# Designing a nanobody against a putative peptidoglycan binding domain-containing protein

Target, a putative peptidoglycan binding domain-containing protein from Streptomycetaceae: MTVRRSQGLRRASLSVVLLGAVCAGAGAAPDHRPSGLHGELVAAGLTTAGQLTVGGTPPSDLVGLWQSVLWADGYAAPSSVTCAYDEATAAATRIWQNNHQLSPDGIVGPATWGVAAERIAPAGRWMAYLGERHGLPLRLDGDGTYEVYDGGRFHRLRTDIVTLTHCR

Starting nanobody, numbered sequentially along the chain: QVQLQESGGGLVQAGGSLRLSCAASGNTSSIGIMGWYRQAPGKEREFVAGIVFGFTMYADSVKGRFTISRDNAKNTVYLQMNSLKPEDTAVYYCAAVRRPSASRYWGQGTQVTVSS

Backbone model:
Amino acid sequence: MTVRRSQGLRRASLSVVLLGAVCAGAGAAPDHRPSGLHGELVAAGLTTAGQLTVGGTPPSDLVGLWQSVLWADGYAAPSSVTCAYDEATAAATRIWQNNHQLSPDGIVGPATWGVAAERIAPAGRWMAYLGERHGLPLRLDGDGTYEVYDGGRFHRLRTDIVTLTHCR
Amino acid sequence: QVQLQESGGGLVQAGGSLRLSCAASGNTSSIGIMGWYRQAPGKEREFVAGIVFGFTMYADSVKGRFTISRDNAKNTVYLQMNSLKPEDTAVYYCAAVRRPSASRYWGQGTQVTVSS
């Protein structure tokens, strides 16, 4: 029964012809989203790993990723990417947080990751953190696991241990 | 506010080459990514190649045949397409992403047709 829902909205096409000629072809969305690759999903994956703190966080690839964000934004040297959350990392984090209107506590939690994730843009199945000085290529694999560019190839990001060659 | 203008499309025989150009104008100093996408009739727009601070990325279907490059002084990105195949036939779109909000901008597209 009932058939007419498409018919009731047919008149909207006239308005689209006048203003949304560019938009009418694709349904007026600025860009149809790549499946599963938006910063929203990246932020969610990063924020679930707990806080990064001096003395409270074992070394891991996730710490290395945060240190790489600091490097990409010009807050740290490449040699600072050690995968260990040390006092130097916390000091650079506080400056980064202050410059991004966050509480400068040197602790990387959901709010800090959320601001960083806003700087991640998709490029097909790839993504990149768009730093002020450098870019960080990122990717999701078929399982939804994040990968980082390490040693000339994409490398699965571990949140529990250090596997990145740059950290060794 | 970035405007993108593609050029260099056309008709070419299989095995041939084309070079696409995309000139950016407007507020270009904050562009972080430039790249190329393509859309064949009846298909979804797909990523072809991108460049971020000199790091280049390619779709598997074009790797080894296409080369992306960027001339920062001219705010222009190029796509050198070699060994073209009929399946490369599509409208090619330039894209740019600005920092920090990751705003994405598109050109109008340029047609590439590869005949067998």

All structures and binding changes here are computational predictions, unconfirmed by measurement.

## The CDR2 face and its neighbors

Give me a call on Phe53Leu with Ser101Trp in the binder: keep, cut, or indifferent? Cut; predicted binding worsens sharply. Phe53 in CDR2 rests against target Arg133, His134 and Gly135, while Ser101 in CDR3 only grazes target Glu118. The mutant has no reliable docked structure. Losing the ring or adding bulk in CDR3 could be responsible, and the starting design remains the running best.

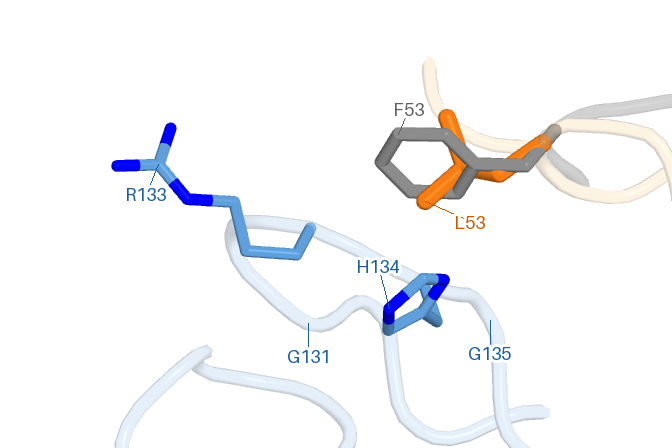
Phe53Leu near target Arg133, His134 and Gly135, with the old side chain gray, the new one orange and target residues blue. Each close-up shows one of several predicted models, with close polar atoms joined by dashes; only those that persist from model to model count as bonds in the text.

True or false: Met57Trp makes the nanobody a weaker binder. True, it is predicted to be much weaker. Met57 in CDR2 lies against target Ala123 and Trp126, and with tryptophan no convincing complex emerges. The rigid double ring may be too large for this spot.

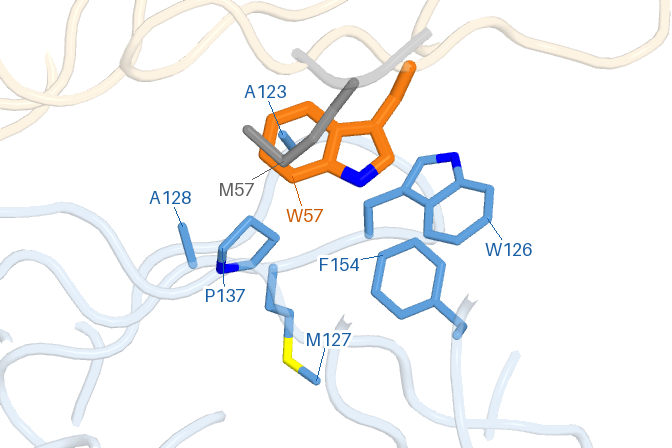
Met57Trp near target Ala123, Trp126 and Met127.

Is binding gained or reduced with Gly32Asp, Ile33Val and Phe53Tyr? Greatly reduced, by prediction. In CDR1, Gly32 brushes target Leu130 and Ile33 presses against it. The mutant puts a charge beside that leucine, shortens the neighboring side chain and adds a hydroxyl to the CDR2 ring. It cannot be placed reliably, and no one substitution can be blamed.

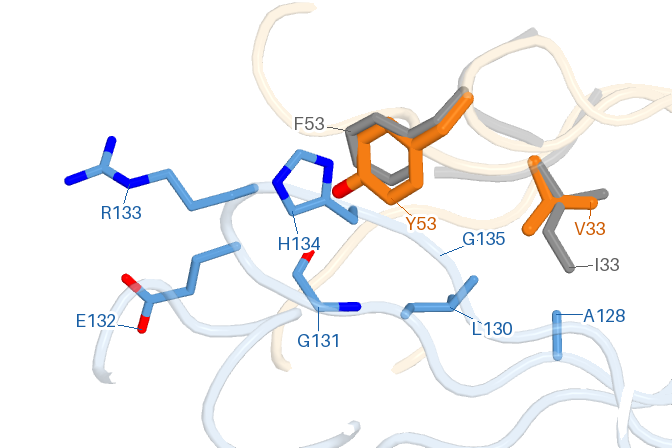
Phe53Tyr and Ile33Val, overlaid on the earlier pose, near target Leu130 and Arg133 to Gly135.

## The CDR3 flank and the CDR2 loop

Say we engineered Arg104Lys into the binder. Gain, loss, or no real change in binding? A predicted loss. Arg104 in CDR3 forms a salt bridge with target Asp31 and a hydrogen bond to the backbone of target Pro122. Lysine keeps the charge but holds no lasting contact, and the binder shifts. Arginine's reach and multiple hydrogen-bond donors probably matter here.

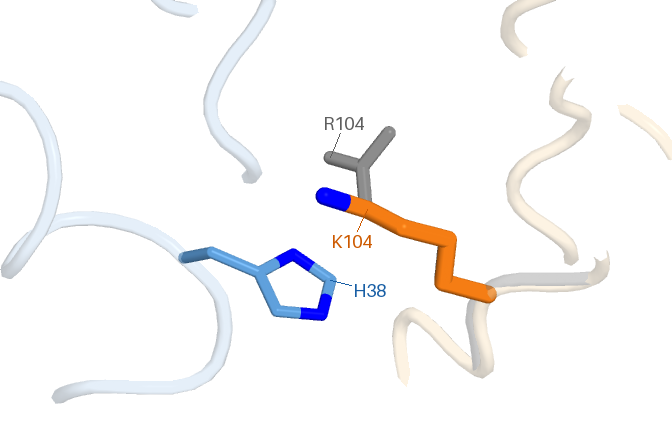
Arg104Lys near target His38, with the old binder overlaid on the new pose.

Should Val52Ile with Phe55Lys and Arg104Pro be considered a gain-of-binding mutant? No, it is predicted to lose binding heavily. In CDR2, Val52 touches target Ala128, and Phe55 covers target Pro137 and Tyr149. Lysine brings charge to that nonpolar patch, while proline cannot supply Arg104's polar contacts. Either could explain why no dependable complex is found.

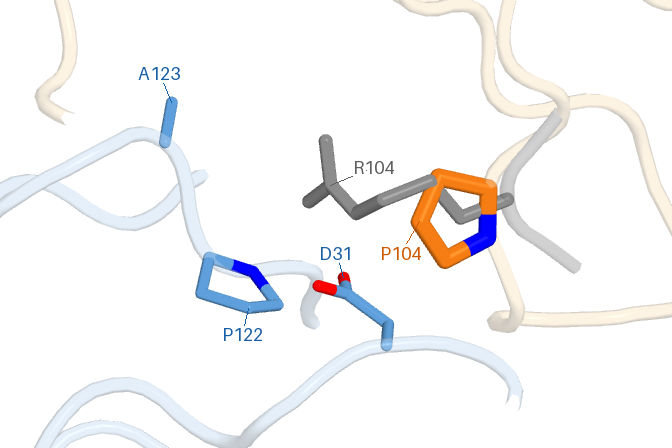
Arg104Pro, overlaid on the earlier pose, near target Asp31, Pro122 and Ala123.

What is your call on Phe55Ile, Arg99Phe and Arg104Leu: keep, cut, or indifferent? Cut; computed binding is far worse. Arg99 in CDR3 lies along target Leu130 and Glu132. The mutant removes two positive charges, including the partner of target Asp31, along with the ring on target Pro137. Its placement is uncertain, and the three effects cannot be separated.

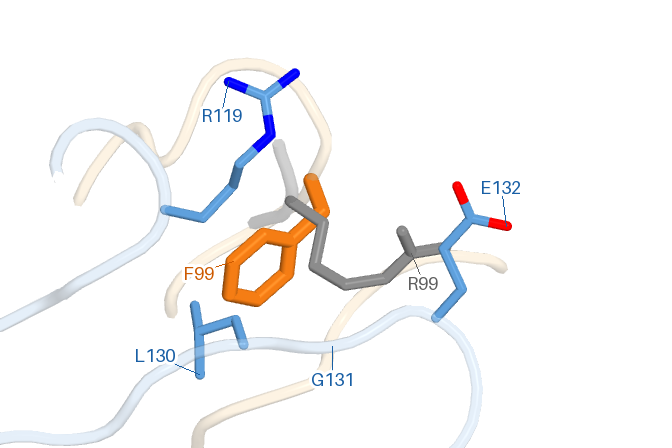
Arg99Phe, overlaid on the earlier pose, near target Arg119, Leu130 and Glu132.

## The CDR2 strands

True or false: Met57Asp weakens binding. True, it is predicted to be weaker. Aspartate still touches target Trp126, adds a hydrogen bond to it and forms a salt bridge with target Arg125. However, it gives up methionine's contact with target Ala123, which binder Ile33 picks up as the pose moves. The new polar bonds may not repay the cost of stripping water from a carboxylate.

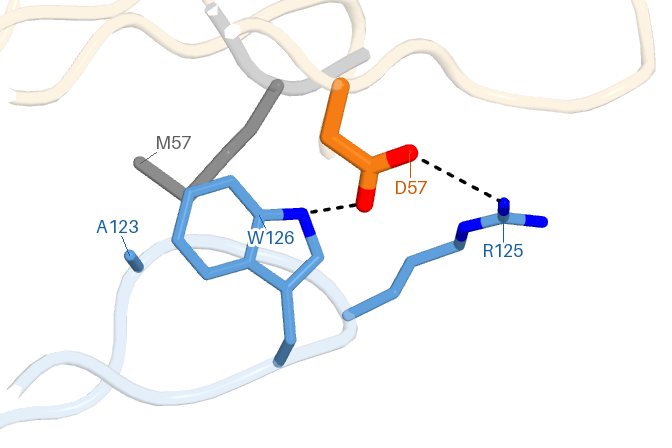
Met57Asp near target Ala123, Arg125 and Trp126.

Is binding gained or reduced with Val52Leu? Gained, according to the prediction. Valine reaches only target Ala128. With a shift in pose, leucine keeps that contact and extends to target Gly135 and Pro137. The longer nonpolar side chain probably fills space that valine leaves open. This mutant becomes the running best, and Leu52 is carried forward.

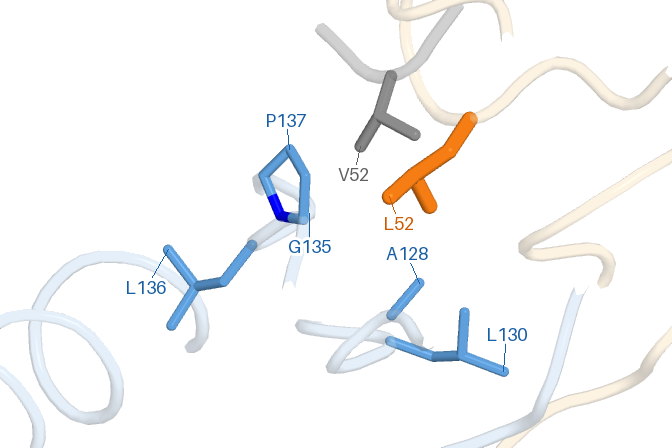
Val52Leu near target Ala128, Gly135 and Pro137.

Say we introduced Phe55Met and Ser103Met. Gain, loss, or no real change? A large predicted loss. The binder shifts, and Met55 keeps target Pro137 but loses target Tyr149. Position 103 in CDR3 has no stable contact before or after. A flexible chain may be a poor stand-in for the flat ring, though the paired substitution leaves that unproven.

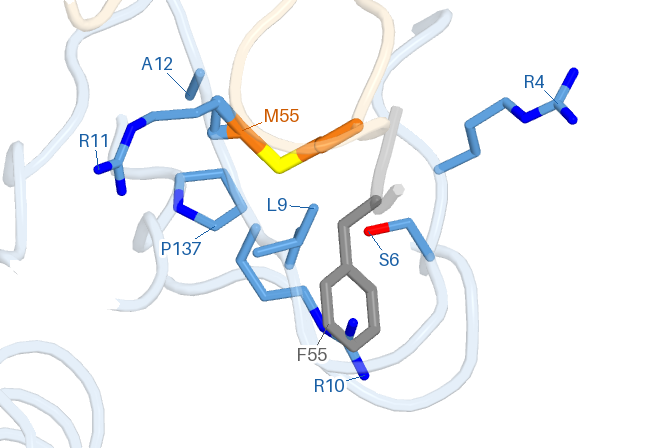
Phe55Met near target Pro137 and Leu9 to Ala12.

## Across the three loops

Should Gly32Ala with Phe53Tyr and Ala102Lys be considered a gain-of-binding mutant? Yes, it is predicted to gain binding. In an adjusted pose, Ala32 sits against target Leu130, which glycine only skimmed. Tyr53 keeps the contacts with target Arg133 to Gly135 and adds a hydrogen bond to the backbone of target Gly131. In CDR3, where Ala102 made only glancing contacts, lysine lies along target Glu118 and Ala121 and hydrogen-bonds to the backbones of target Glu118 and Ile120.

All three enter the running best and share the credit. Phe53Tyr also appeared in the weaker mutant containing Gly32Asp, so a substitution cannot be judged by its group's result alone.

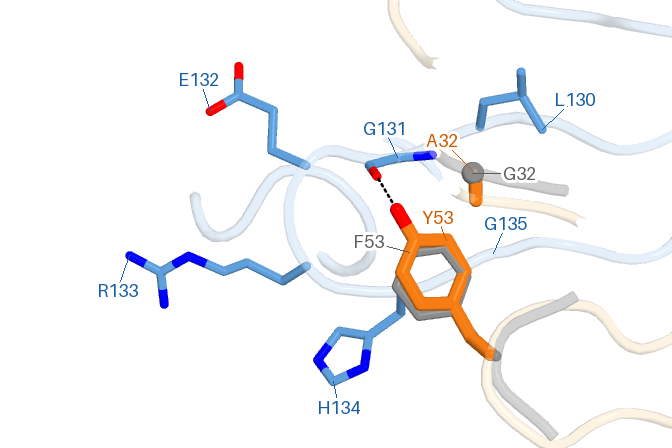
Phe53Tyr and Gly32Ala near target Leu130, Gly131 and Arg133 to Gly135.

Give me a call on Phe55Asp: keep, cut, or indifferent? Cut; modelled binding drops steeply. Phe55 now touches target Pro137, Tyr149 and Phe154, whereas aspartate holds none of them. The binder moves: its Ile33 gains target Ala123 and its Tyr53 gains target Leu130, but its framework Phe47 loses target Ala123 and Trp126, and its Leu52 loses target Gly135. A small, charged group seems ill suited to this cluster of rings, and the disruption spreads beyond it.

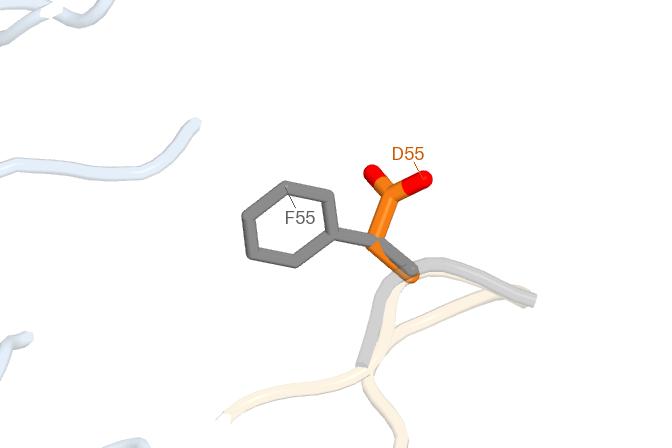
Phe55Asp, with the old binder overlaid on the new pose and no target residue near enough to draw.

True or false: Ile33Leu with Met57Tyr makes the nanobody a weaker binder. False, it is predicted to be stronger. The pose shifts, and position 33 trades target Leu130 for Ala123. Tyr57 keeps target Ala123 and Trp126, reaches target Pro137 and hydrogen-bonds to the backbone of target Met127. Binder Lys102 gains contact with target Arg119 but loses its hydrogen bond to target Glu118.

A single ring with a hydroxyl may fit where tryptophan does not, although the surrounding sequence differs and Leu33 may contribute. Both substitutions join the running best.

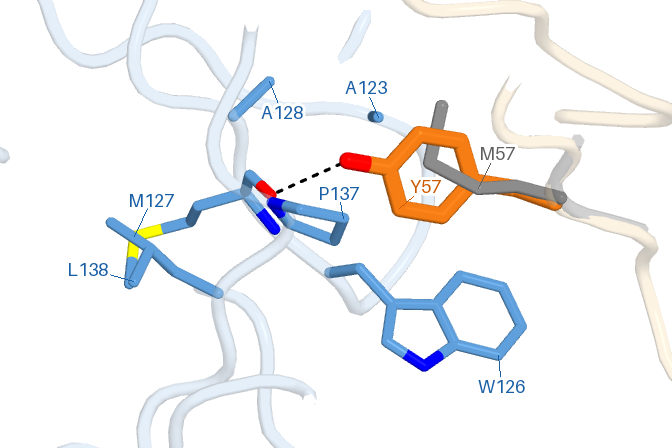
Met57Tyr near target Ala123, Trp126, Met127 and Pro137, with the old binder overlaid on the new pose.

## CDR2 and CDR3 together

Is binding gained or reduced with Leu52Gly and Arg99Phe? Sharply reduced, in the model. Leu52 now touches target Ala128, Gly135 and Leu136. Arg99, though near the like charge of target Arg119, lies along target Leu130 to Glu132, hydrogen-bonding to the Leu130 backbone and forming a salt bridge with Glu132. Glycine cannot fill leucine's space, and phenylalanine offers neither polar bond. Either might account for the lack of a credible complex.

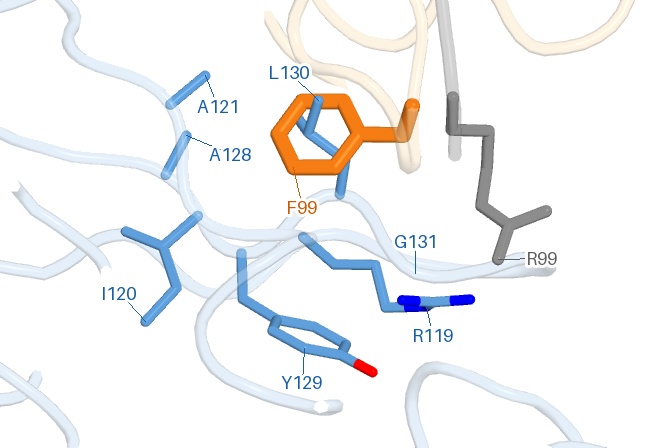
Arg99Phe, overlaid on the earlier pose, near target Arg119, Leu130 and Gly131.

Say we engineered in Tyr57Arg and Arg98His. Gain, loss, or no real change? A large computed loss. Arg98 in CDR3 hardly reaches target Leu130, whereas Tyr57 spans target Ala123, Trp126 and Pro137. Replacing that ring with a positive charge near target Arg125 is a plausible cause, but the mutant gives no trustworthy pose to check, and His98 may matter too.

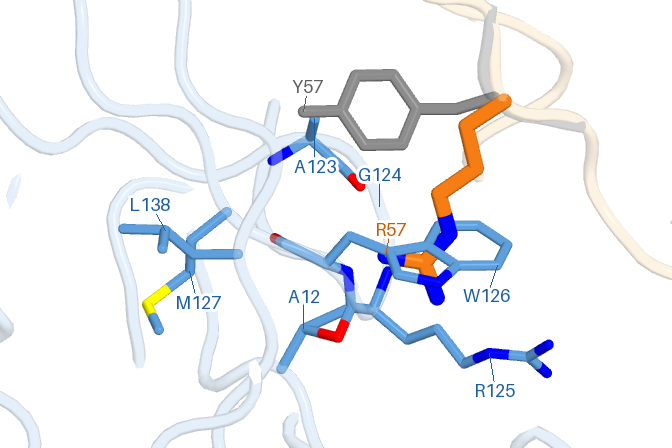
Tyr57Arg, overlaid on the earlier pose, near target Ala123, Arg125 and Trp126.

Should Tyr53Leu with Arg99His and Lys102Arg count as a gain-of-binding mutant? No, predicted binding falls a long way. Leucine cannot make tyrosine's hydrogen bond to target Gly131. Histidine is shorter than arginine and mostly neutral, making it a poorer partner for target Glu132. Arginine puts a broader tip where lysine bonds to target Ile120. With no reliable complex, their separate roles stay unresolved.

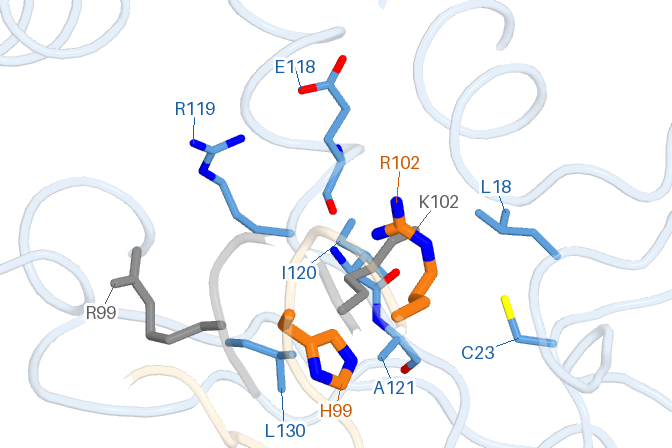
Lys102Arg and Arg99His, overlaid on the earlier pose, near target Glu118 to Ala121 and Leu130.

Keep, cut, or indifferent on Tyr53Glu with Tyr57His? Cut; binding is expected to be far weaker. Glu53 touches target His134 and bonds to the backbone of target Gly135, but loses target Gly131 and Arg133. His57 retains only target Trp126. As the pose shifts, binder Leu52 and Phe55 gain target Trp126, binder Val97 meets target Leu130, and binder Arg99 leaves the like charge of target Arg119. Meanwhile, binder Ala32 loses target Leu130 and binder Phe47 loses target Trp126. The new contacts apparently cannot make up for the two tyrosines.

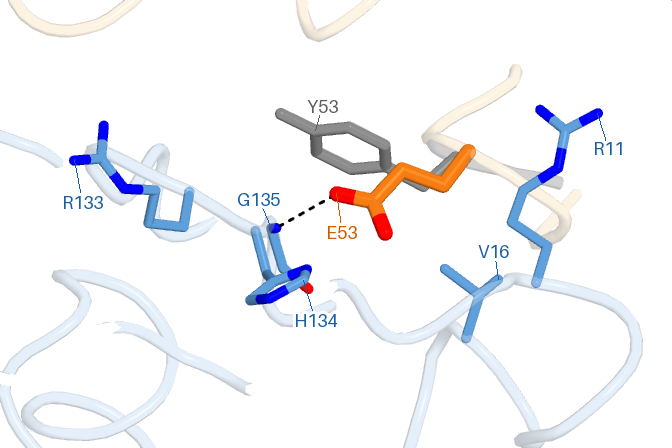
Tyr53Glu near target Arg133, His134 and Gly135, with the old binder overlaid on the new pose.

## What the target wants from a binder

The overall best design carries Gly32Ala, Ile33Leu, Val52Leu, Phe53Tyr, Met57Tyr and Ala102Lys. It is predicted to bind far better than the starting nanobody, with a confidently modelled interface.

Final sequence: QVQLQESGGGLVQAGGSLRLSCAASGNTSSIALMGWYRQAPGKEREFVAGILYGFTYYADSVKGRFTISRDNAKNTVYLQMNSLKPEDTAVYYCAAVRRPSKSRYWGQGTQVTVSS

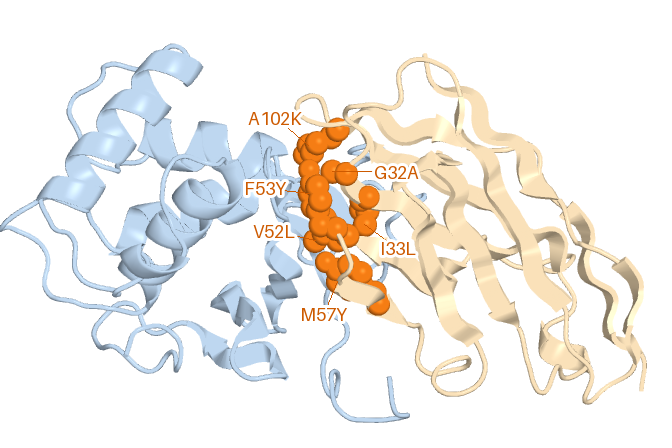
The final complex, with the target pale blue, the binder pale orange and side chains that differ from the start as orange spheres.

The predictions favor a nonpolar, largely aromatic CDR2 face. Binder Leu52, the only gain shown by a lone substitution, fills the space by target Ala128, Gly135 and Leu136. Binder Phe55 covers target Pro137, Tyr149 and Phe154. Tyrosines at 53 and 57 combine ring contacts with hydrogen bonds to the backbones of target Gly131 and Met127. Nonpolar support comes from binder Ala32 on target Leu130, and from binder Leu33 and Phe47 on target Ala123.

In CDR3, they favor long, positive side chains that can reach the target's backbone: Arg99 to target Leu130, Lys102 to target Ile120, and Arg104 to target Pro122. Arg99 also pairs with target Glu132, as framework Asp60 does with target Arg125.

They argue against aspartate at binder position 55 or 57, tryptophan at 57, and lysine at 104. Less certainly, since these changes came in groups, they also disfavor removing the ring at 53, shrinking Leu52 or replacing Arg99.